# Reading an antibody interface on Thioredoxin-1

The starting design is an antibody Fv set against Thioredoxin-1 from Inbricusvirus inbricus. Every structure and every change in binding described here is a computed prediction, not a measurement.

Target: MTREEFDNAVAVGPKLMVRFTASWCGPCKVYGPVFDEVLDKHPEVNTLVIDADSNKELCASLGVRGLPTTMRFENGALYSTKVGSLTAGQLETILAG

Starting design: VH: QVQLVQSGAEVKKPGSSVKVSCKASGGSILLHTISWVRQAPGQGLEWMGWILRFFGETNYAQKFQGRVIITADESSNTAYMELNSLKSEDTAVYYCAKANNRLSVDGSYITSGSLAIWGQGTMVTVSS VL: DIVLTQTPLSLPVSLGDQASISCRSSQSLLDDDGNNLLHWYLQKPGQSPKLLIYKASKRFSGVPDRFSGSGSGTDFTLKISRVEAEDLGVYFCSQTLDPSSITFGAGTKLELK

The two are predicted to dock like this:
Amino acid sequence: MTREEFDNAVAVGPKLMVRFTASWCGPCKVYGPVFDEVLDKHPEVNTLVIDADSNKELCASLGVRGLPTTMRFENGALYSTKVGSLTAGQLETILAG
Amino acid sequence: QVQLVQSGAEVKKPGSSVKVSCKASGGSILLHTISWVRQAPGQGLEWMGWILRFFGETNYAQKFQGRVIITADESSNTAYMELNSLKSEDTAVYYCAKANNRLSVDGSYITSGSLAIWGQGTMVTVSS
Amino acid sequence: DIVLTQTPLSLPVSLGDQASISCRSSQSLLDDDGNNLLHWYLQKPGQSPKLLIYKASKRFSGVPDRFSGSGSGTDFTLKISRVEAEDLGVYFCSQTLDPSSITFGAGTKLELK
């Protein structure tokens, strides 16, 4: 995905949750199911899962340096970035903020 | 809240076409698969196809290949299903549904695919 | 196409009964991540279908905990611990393992004796 394509997805609104991951990332394997379970219950929220190895230029342009990383976008703007595995409660807090 | 509102009931003659609309509110249809599912009177559910508008992808059930056209318009946040060469057995309620999916950036993967939000249905009656 | 066979096709119950509905797939519904891509819907009379259970066992938002799903691979079960009047209708299983050929079971009608 190019940076332009990503920016177009962010512009769709109203809310987008993005998870950055990689197949070699041990913590990502544990976090992924937690993220999925929370977001599967929020069909109003747009989501993207970005493989960092297949999207190195995109990740560099976004400043993604650690995995897993979760970003929330709201109405085209970055609202928050969290590095590391999150609990279901932390994800619900990000979705509510 | 995400809602899908479909166009009203239609009565059609055999050999004609129908185009049903599905307008979303409270969320975008661009990053999610929008499926069309029909149900003949007293019958089960039959999947017709889906569109993933952001990547320009469509899939059609083999039974409807060549007769169905599924499109979506970003500016109106509306999906459409057109069924051509109508026959009496096409008499059914037609539903649109928004999938509860996450997309890989390369567009090759739909994780859940469960149909989380459904439209109210559109009755299409084909009679001579 | 992946064929889904539901049994029974009709399930008469009294309110408060436990109900159990089976869905058997012609092939395994496990994906590469170990998820079973089998989902359950309820269609009440005169209404659109509604998602109850996704990925075989996960309750969708707002679904009461008296609904539970189980099974893996080819054999799946939906259980209702105590049937209420609002649970009456037709239950469908569906698979999304093949996103180019989504299929449904024939349905199980849950109805009063």

Binder residues are marked HC (heavy chain) or LC (light chain) and numbered sequentially along each chain; unmarked residues belong to the target.

CDR-H3 lies along a target strand, where HC Leu103 and HC Val105 form backbone hydrogen bonds with Val49. HC Leu30, HC Leu31 and HC Phe54 together cover a helical patch of Asn8, Ala9 and Val12. HC Arg102 forms salt bridges with Asp36 and Asp40. This design is the first lead.

## Mutant 1

Would HC Ala116Asp/LC Phe60Lys disrupt binding to the target?

Result: No, it is predicted to enhance binding, and the mutant becomes the current lead.

In CDR-L2, LC Lys60 gives up the phenylalanine's packing on Pro43, while HC 116 in CDR-H3 only grazes that proline before and after. Asp40 gains hydrogen bonds from HC Asn100 and LC Tyr54 but loses its salt bridge with LC Lys55. These exchanges do not clearly explain the gain.

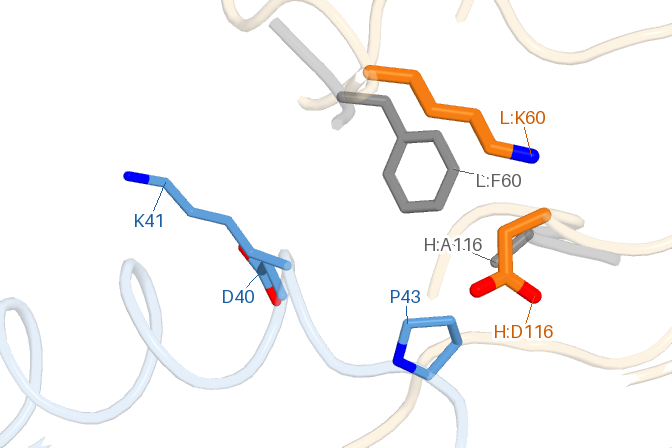
LC Phe60Lys and HC Ala116Asp near Asp40, Lys41 and Pro43, with old side chains gray, new ones orange and target residues blue. Dashes in these pictures mark polar contacts in a single prediction; the text goes by what most predictions agree on, which may be fewer bonds.

## Mutant 2

Would HC Phe54Asn/LC Tyr54Arg outcompete the current lead for the target?

Result: No, the prediction has it losing by a wide margin.

In the lead, HC Phe54 of CDR-H2 covers Asn8, Ala9 and Val12, and framework LC Tyr54 hydrogen-bonds to Asp40. The mutant has no reliable modelled placement, so its contacts are unknown. Losing either ring could be responsible.

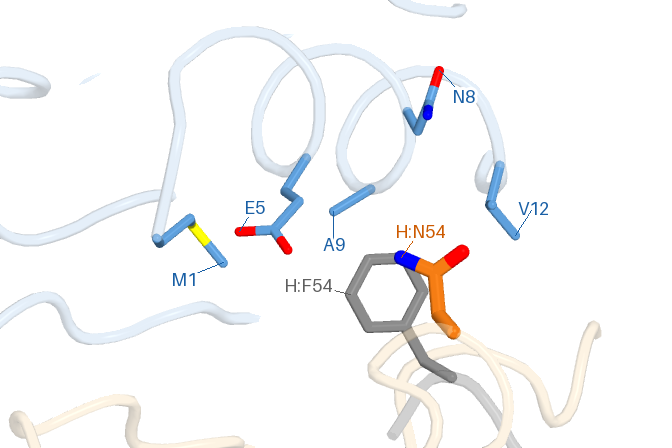
HC Phe54Asn beside Asn8, Ala9 and Val12.

## Mutant 3

Weaker or stronger: the binder with HC Leu103Ile/Ser104Tyr?

Result: Much stronger, as modelled, and both substitutions carry forward.

HC Ile103 keeps the leucine's packing on Leu48 and backbone bonding to Val49. HC Tyr104 rests against Val49, which serine hardly reached. The ring may bury more nonpolar surface, and both β-branched and aromatic residues suit an extended backbone, so either change could contribute.

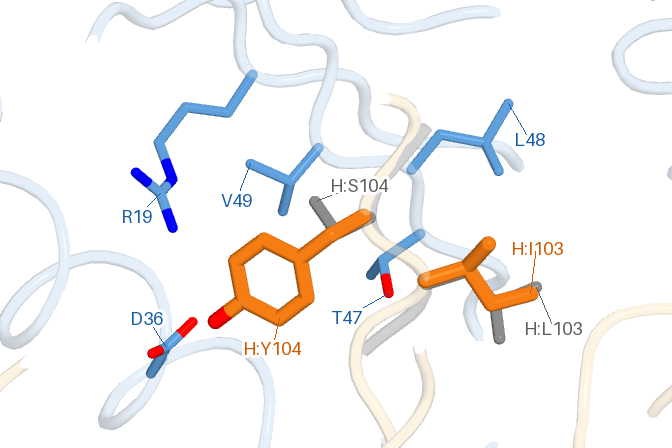
HC Leu103Ile/Ser104Tyr along Thr47, Leu48 and Val49.

## Mutant 4

Is HC Gly26Ser/Phe55Val worse at binding the target than the current lead?

Result: Yes, it is predicted to be far worse.

HC 26 in CDR-H1 loses only a faint touch on Glu44. In CDR-H2, HC Val55 no longer reaches Met1 as phenylalanine did. HC Phe54 takes over that contact and leaves Asn8 and Val12, suggesting that one ring cannot cover both spots.

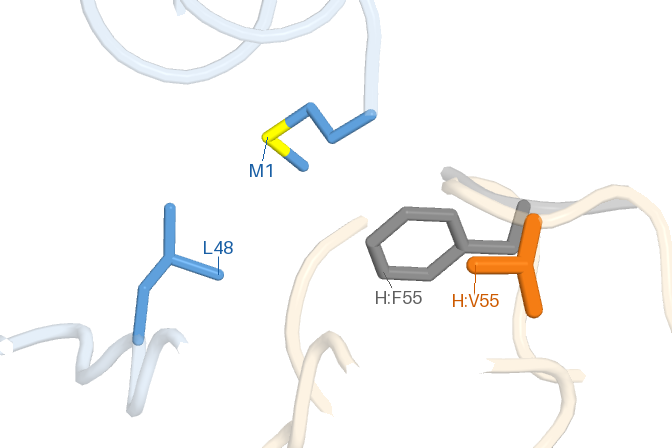
HC Phe55Val near Met1 and Leu48.

## Mutant 5

Would HC Lys98Ser/Arg102Lys disrupt binding to the target?

Result: Yes, computed binding suffers badly.

HC Arg102 bridges both Asp36 and Asp40 and hydrogen-bonds to the Asp36 backbone. Of these polar links, lysine keeps only the Asp36 salt bridge. Arginine's broad guanidinium group probably spans the two acids better than a single amine can. However, HC 98 also changes, losing a slight contact with Pro43.

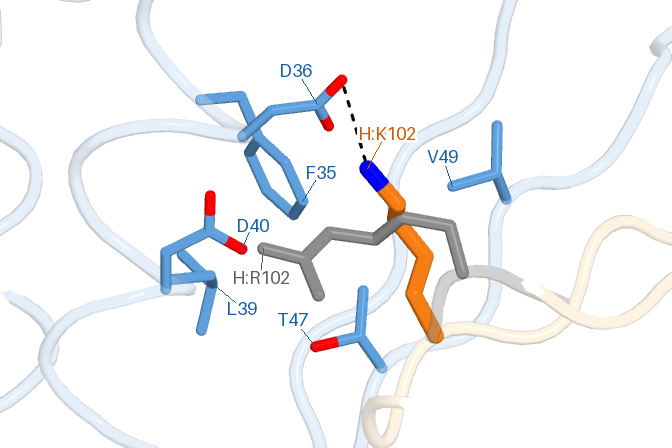
HC Arg102Lys among Asp36, Leu39, Asp40 and Thr47.

## Mutant 6

Would HC Phe54Asn/LC Ser61Gly outcompete the current lead?

Result: No, it would be expected to lose.

HC Asn54 merely brushes the helix that phenylalanine packed against, and LC 61 in CDR-L2 loses a marginal contact with Lys41. Asparagine at HC 54 has now appeared in two losing mutants, suggesting that a small polar group covers Ala9 and Val12 poorly.

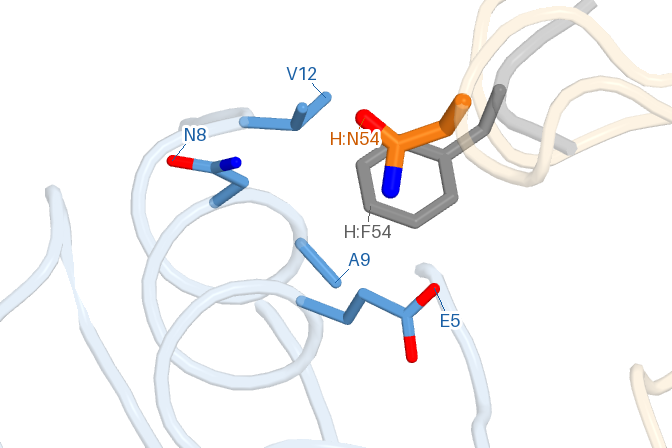
HC Phe54Asn facing Glu5, Asn8, Ala9 and Val12.

## Mutant 7

Weaker or stronger: the binder with HC His32Arg/Tyr104Leu/Val105Ile/Tyr109Arg?

Result: Weaker, according to the prediction.

In CDR-H1, HC Arg32 keeps histidine's hydrogen bond to Asn46 and adds one to the Pro43 backbone. HC Leu104 still meets Val49, HC Ile105 adds Leu48, and HC Arg109 loses tyrosine's light touch on Met1 and Glu5. The contacts do not explain the loss; having more of them is no guarantee.

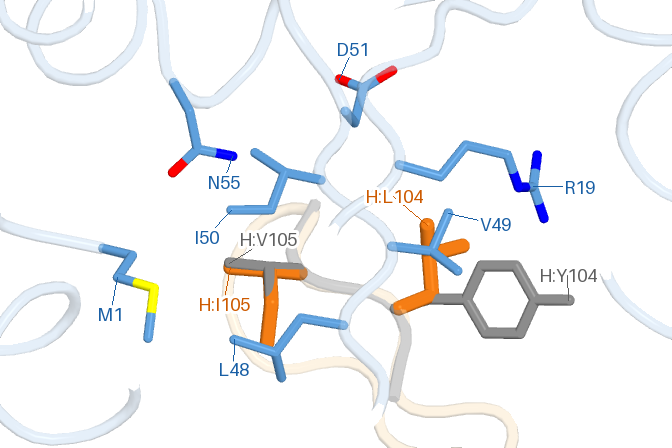
HC Val105Ile/Tyr104Leu against Met1, Leu48, Val49 and Ile50.

## Mutant 8

Is HC Phe55Gly/LC Lys55His a worse binder than the current lead?

Result: Yes, its modelled binding is much poorer.

LC 55 in CDR-L2 gives up only a glancing contact with Asp36. Glycine at HC 55 abandons Met1, and HC Phe54 again moves there from Asn8 and Val12. The same response to valine and glycine suggests that HC 55 needs bulk.

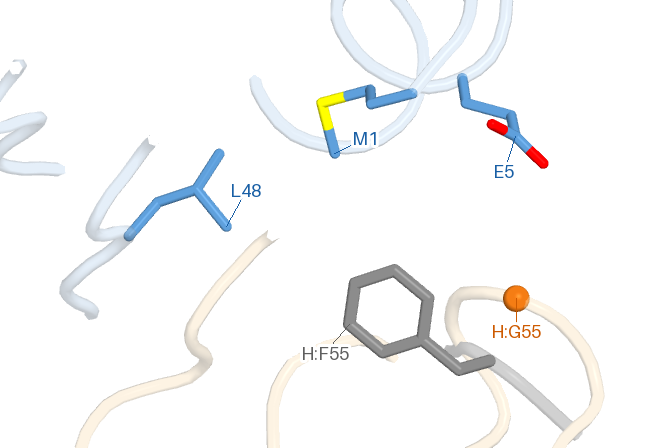
HC Phe55Gly near Met1, Glu5 and Leu48.

## Mutant 9

Would HC Leu31Phe/Phe54Ile/Ser112Asn/LC Lys60Phe disrupt binding?

Result: No, predicted binding improves, and all four substitutions enter the current lead.

HC Phe31 in CDR-H1 keeps Ala9 and Asn46, trading Val12 for Leu16 and Leu48. HC Ile54 touches only Val12, while HC Phe55 spreads onto Glu5, Ala9 and Leu48. These side chains may share the hydrophobic patch more effectively. Neither HC 112 nor LC 60, now restored to phenylalanine, has a stable contact before or after.

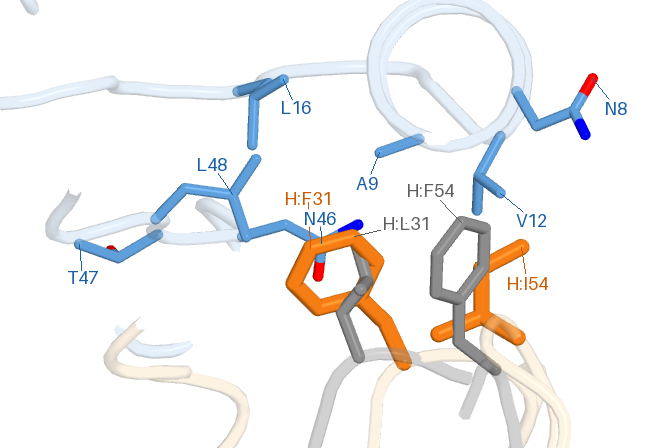
HC Leu31Phe/Phe54Ile around Ala9, Val12, Leu16, Asn46 and Leu48.

## Mutant 10

Would HC Phe31Leu/Val105Ile/Gly107Gln/LC Asp33Glu outcompete the current lead?

Result: No, it is expected to fall far behind.

HC Leu31 loses Leu16 and Leu48. HC Ile105 lacks valine's backbone bonds to Asp51 and Asn55, and HC Gln107 loses glycine's slight contact with Ser54. In CDR-L1, LC Glu33 forfeits the Arg19 salt bridge while staying near the like-charged Asp36. Any of these could hurt.

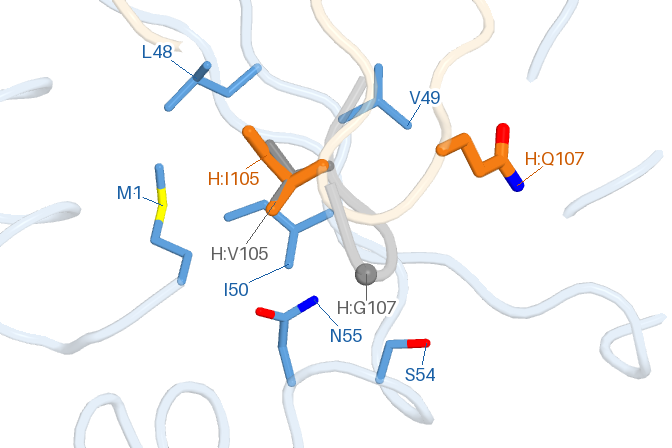
HC Val105Ile/Gly107Gln near Val49, Ile50, Ser54 and Asn55.

## Mutant 11

Weaker or stronger: the binder with HC His32Phe/Val105Ile/Tyr109Arg/Asp116Ala?

Result: Far weaker in the prediction.

The binder shifts position. HC Arg109 loses tyrosine's packing on Met1 and Glu5 and its hydrogen bond to Glu5, despite a complementary charge. HC Ile105 gains Leu48 but again drops the Asp51 and Asn55 bonds. HC Phe32 now skims Asn46 and HC Ala116 packs against Pro43, evidently too little to compensate.

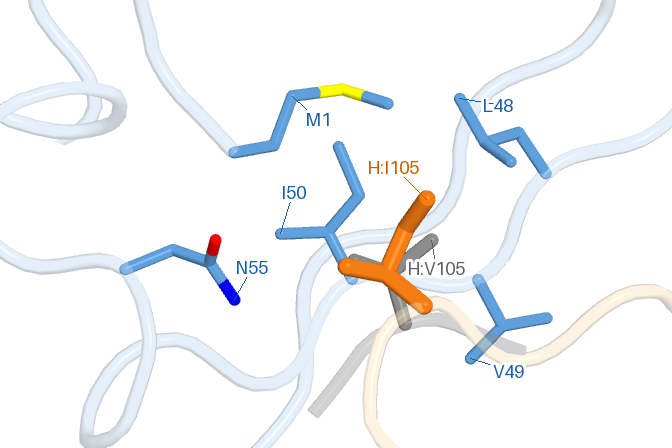
HC Val105Ile beside Met1, Leu48, Val49, Ile50 and Asn55.

## Mutant 12

Is HC Ile103Val/LC Tyr54Gly worse at binding than the current lead?

Result: Yes, by a large computed margin.

HC Val103 retains the Leu48 packing and backbone bonds to Thr47 and Val49, and LC Tyr54 was only grazing Asp40. Elsewhere, HC Phe55 and HC Tyr109 stop packing on Glu5, and HC Asn101 loses its hydrogen bond to Asn46. The direct contacts explain little; the larger side chains may help support neighboring loops.

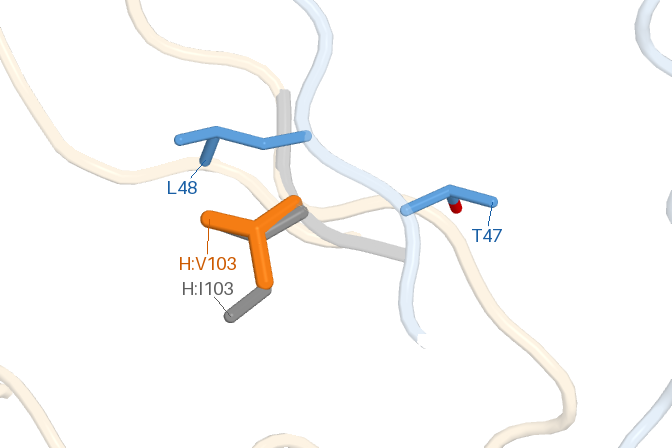
HC Ile103Val next to Thr47 and Leu48.

## Mutant 13

Would HC Leu30Ile/Phe31Leu disrupt binding to the target?

Result: Yes, the predicted disruption is severe.

HC Ile30 loses leucine's contact with Val12. HC Leu31 reaches Val12 instead, but gives up Ala9, Leu16, Asn46 and Leu48. Both mutants that restore this leucine lose Leu16 and Leu48, suggesting that the ring's reach matters.

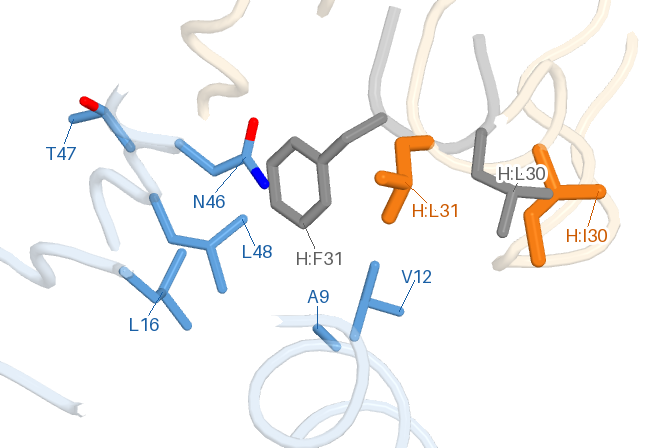
HC Phe31Leu/Leu30Ile near Ala9, Val12, Leu16, Asn46 and Leu48.

## Mutant 14

Would LC Asp33Leu/Asn35His outcompete the current lead?

Result: Plausibly not; they look evenly matched in the prediction, and the lead stays.

LC Leu33 removes both an attraction to Arg19 and a likely repulsion from Asp36, which may cancel. LC His35 preserves asparagine's hydrogen bond to Asp36.

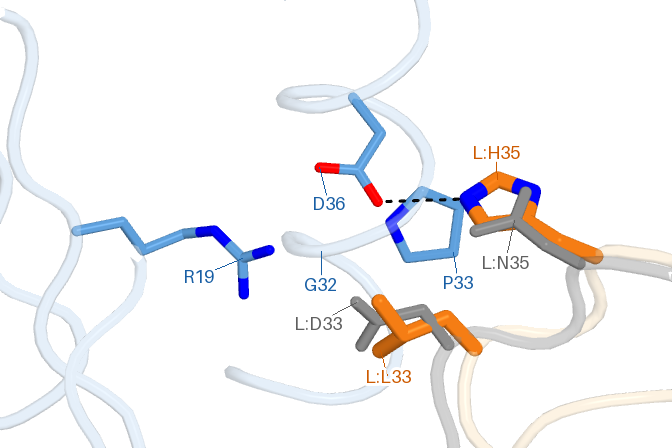
LC Asp33Leu/Asn35His beside Arg19, Pro33 and Asp36.

## Mutant 15

Weaker or stronger: the binder with HC Tyr104Asp/Gly107Glu?

Result: Much weaker, as predicted, though its placement is too uncertain to describe.

In the lead, HC Tyr104 packs against Val49 and HC Gly107 lies just within reach of Ser54. Aspartate probably suits nonpolar Val49 poorly, and nearby Asp36 could repel it. Glutamate may also crowd the space that glycine leaves open.

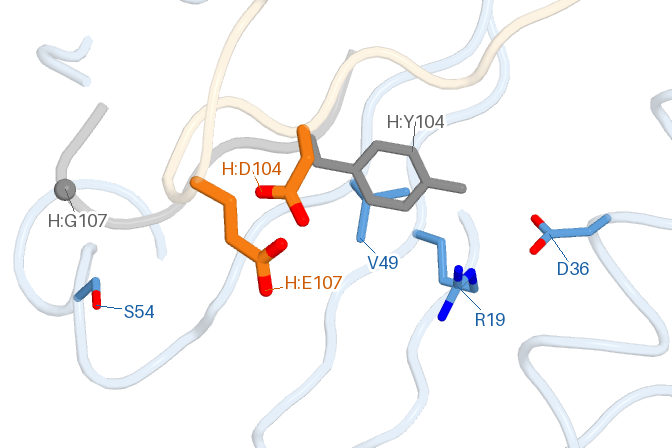
HC Tyr104Asp/Gly107Glu near Arg19, Asp36, Val49 and Ser54.

## The final design

Mutant 9 is the best overall, with a confidently modelled interface and predicted binding far above the start. It carries HC Leu31Phe/Phe54Ile/Leu103Ile/Ser104Tyr/Ser112Asn/Ala116Asp; its light chain is back to the starting sequence.

Final design: VH: QVQLVQSGAEVKKPGSSVKVSCKASGGSILFHTISWVRQAPGQGLEWMGWILRIFGETNYAQKFQGRVIITADESSNTAYMELNSLKSEDTAVYYCAKANNRIYVDGSYITNGSLDIWGQGTMVTVSS VL: DIVLTQTPLSLPVSLGDQASISCRSSQSLLDDDGNNLLHWYLQKPGQSPKLLIYKASKRFSGVPDRFSGSGSGTDFTLKISRVEAEDLGVYFCSQTLDPSSITFGAGTKLELK

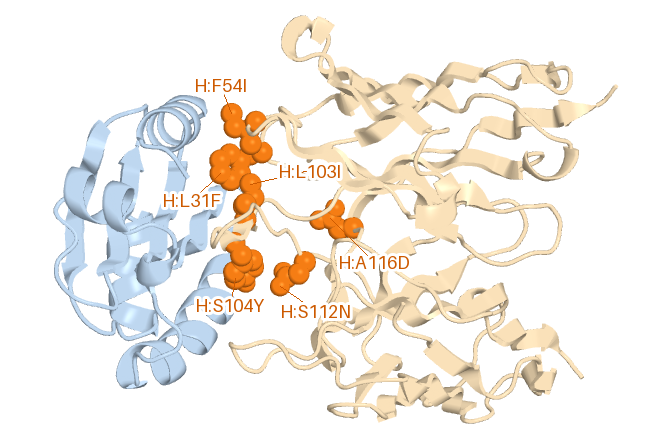
The whole final complex, with the target pale blue, the binder pale orange and side chains that differ from the start as orange spheres.

## What this target wants

The predictions favor a CDR-H3 that pairs its backbone with the strand at Thr47, Val49 and Asp51. Along it, they favor HC Asn101 bonding to Asn46, HC Ile103 on Leu48, HC Tyr104 on Val49 and HC Val105 on Met1 and Ile50. The acidic pair Asp36 and Asp40 appears best served by arginine at HC 102.

The neighboring patch favors hydrophobic cover: HC Leu30 and HC Ile54 on Val12, HC Phe31 reaching Leu16 and Leu48, and HC Phe55 and HC Tyr109 over Met1 and Glu5. LC 33 and LC 35 look more tolerant.

The predictions argue against shrinking HC 31 or HC 55, placing asparagine at HC 54, adding acids at HC 104 and HC 107, and replacing LC Tyr54. Isoleucine at HC 105 and arginine at HC 109 also appear only in losing mutants. Since every mutant combines substitutions, each single-position preference remains an inference.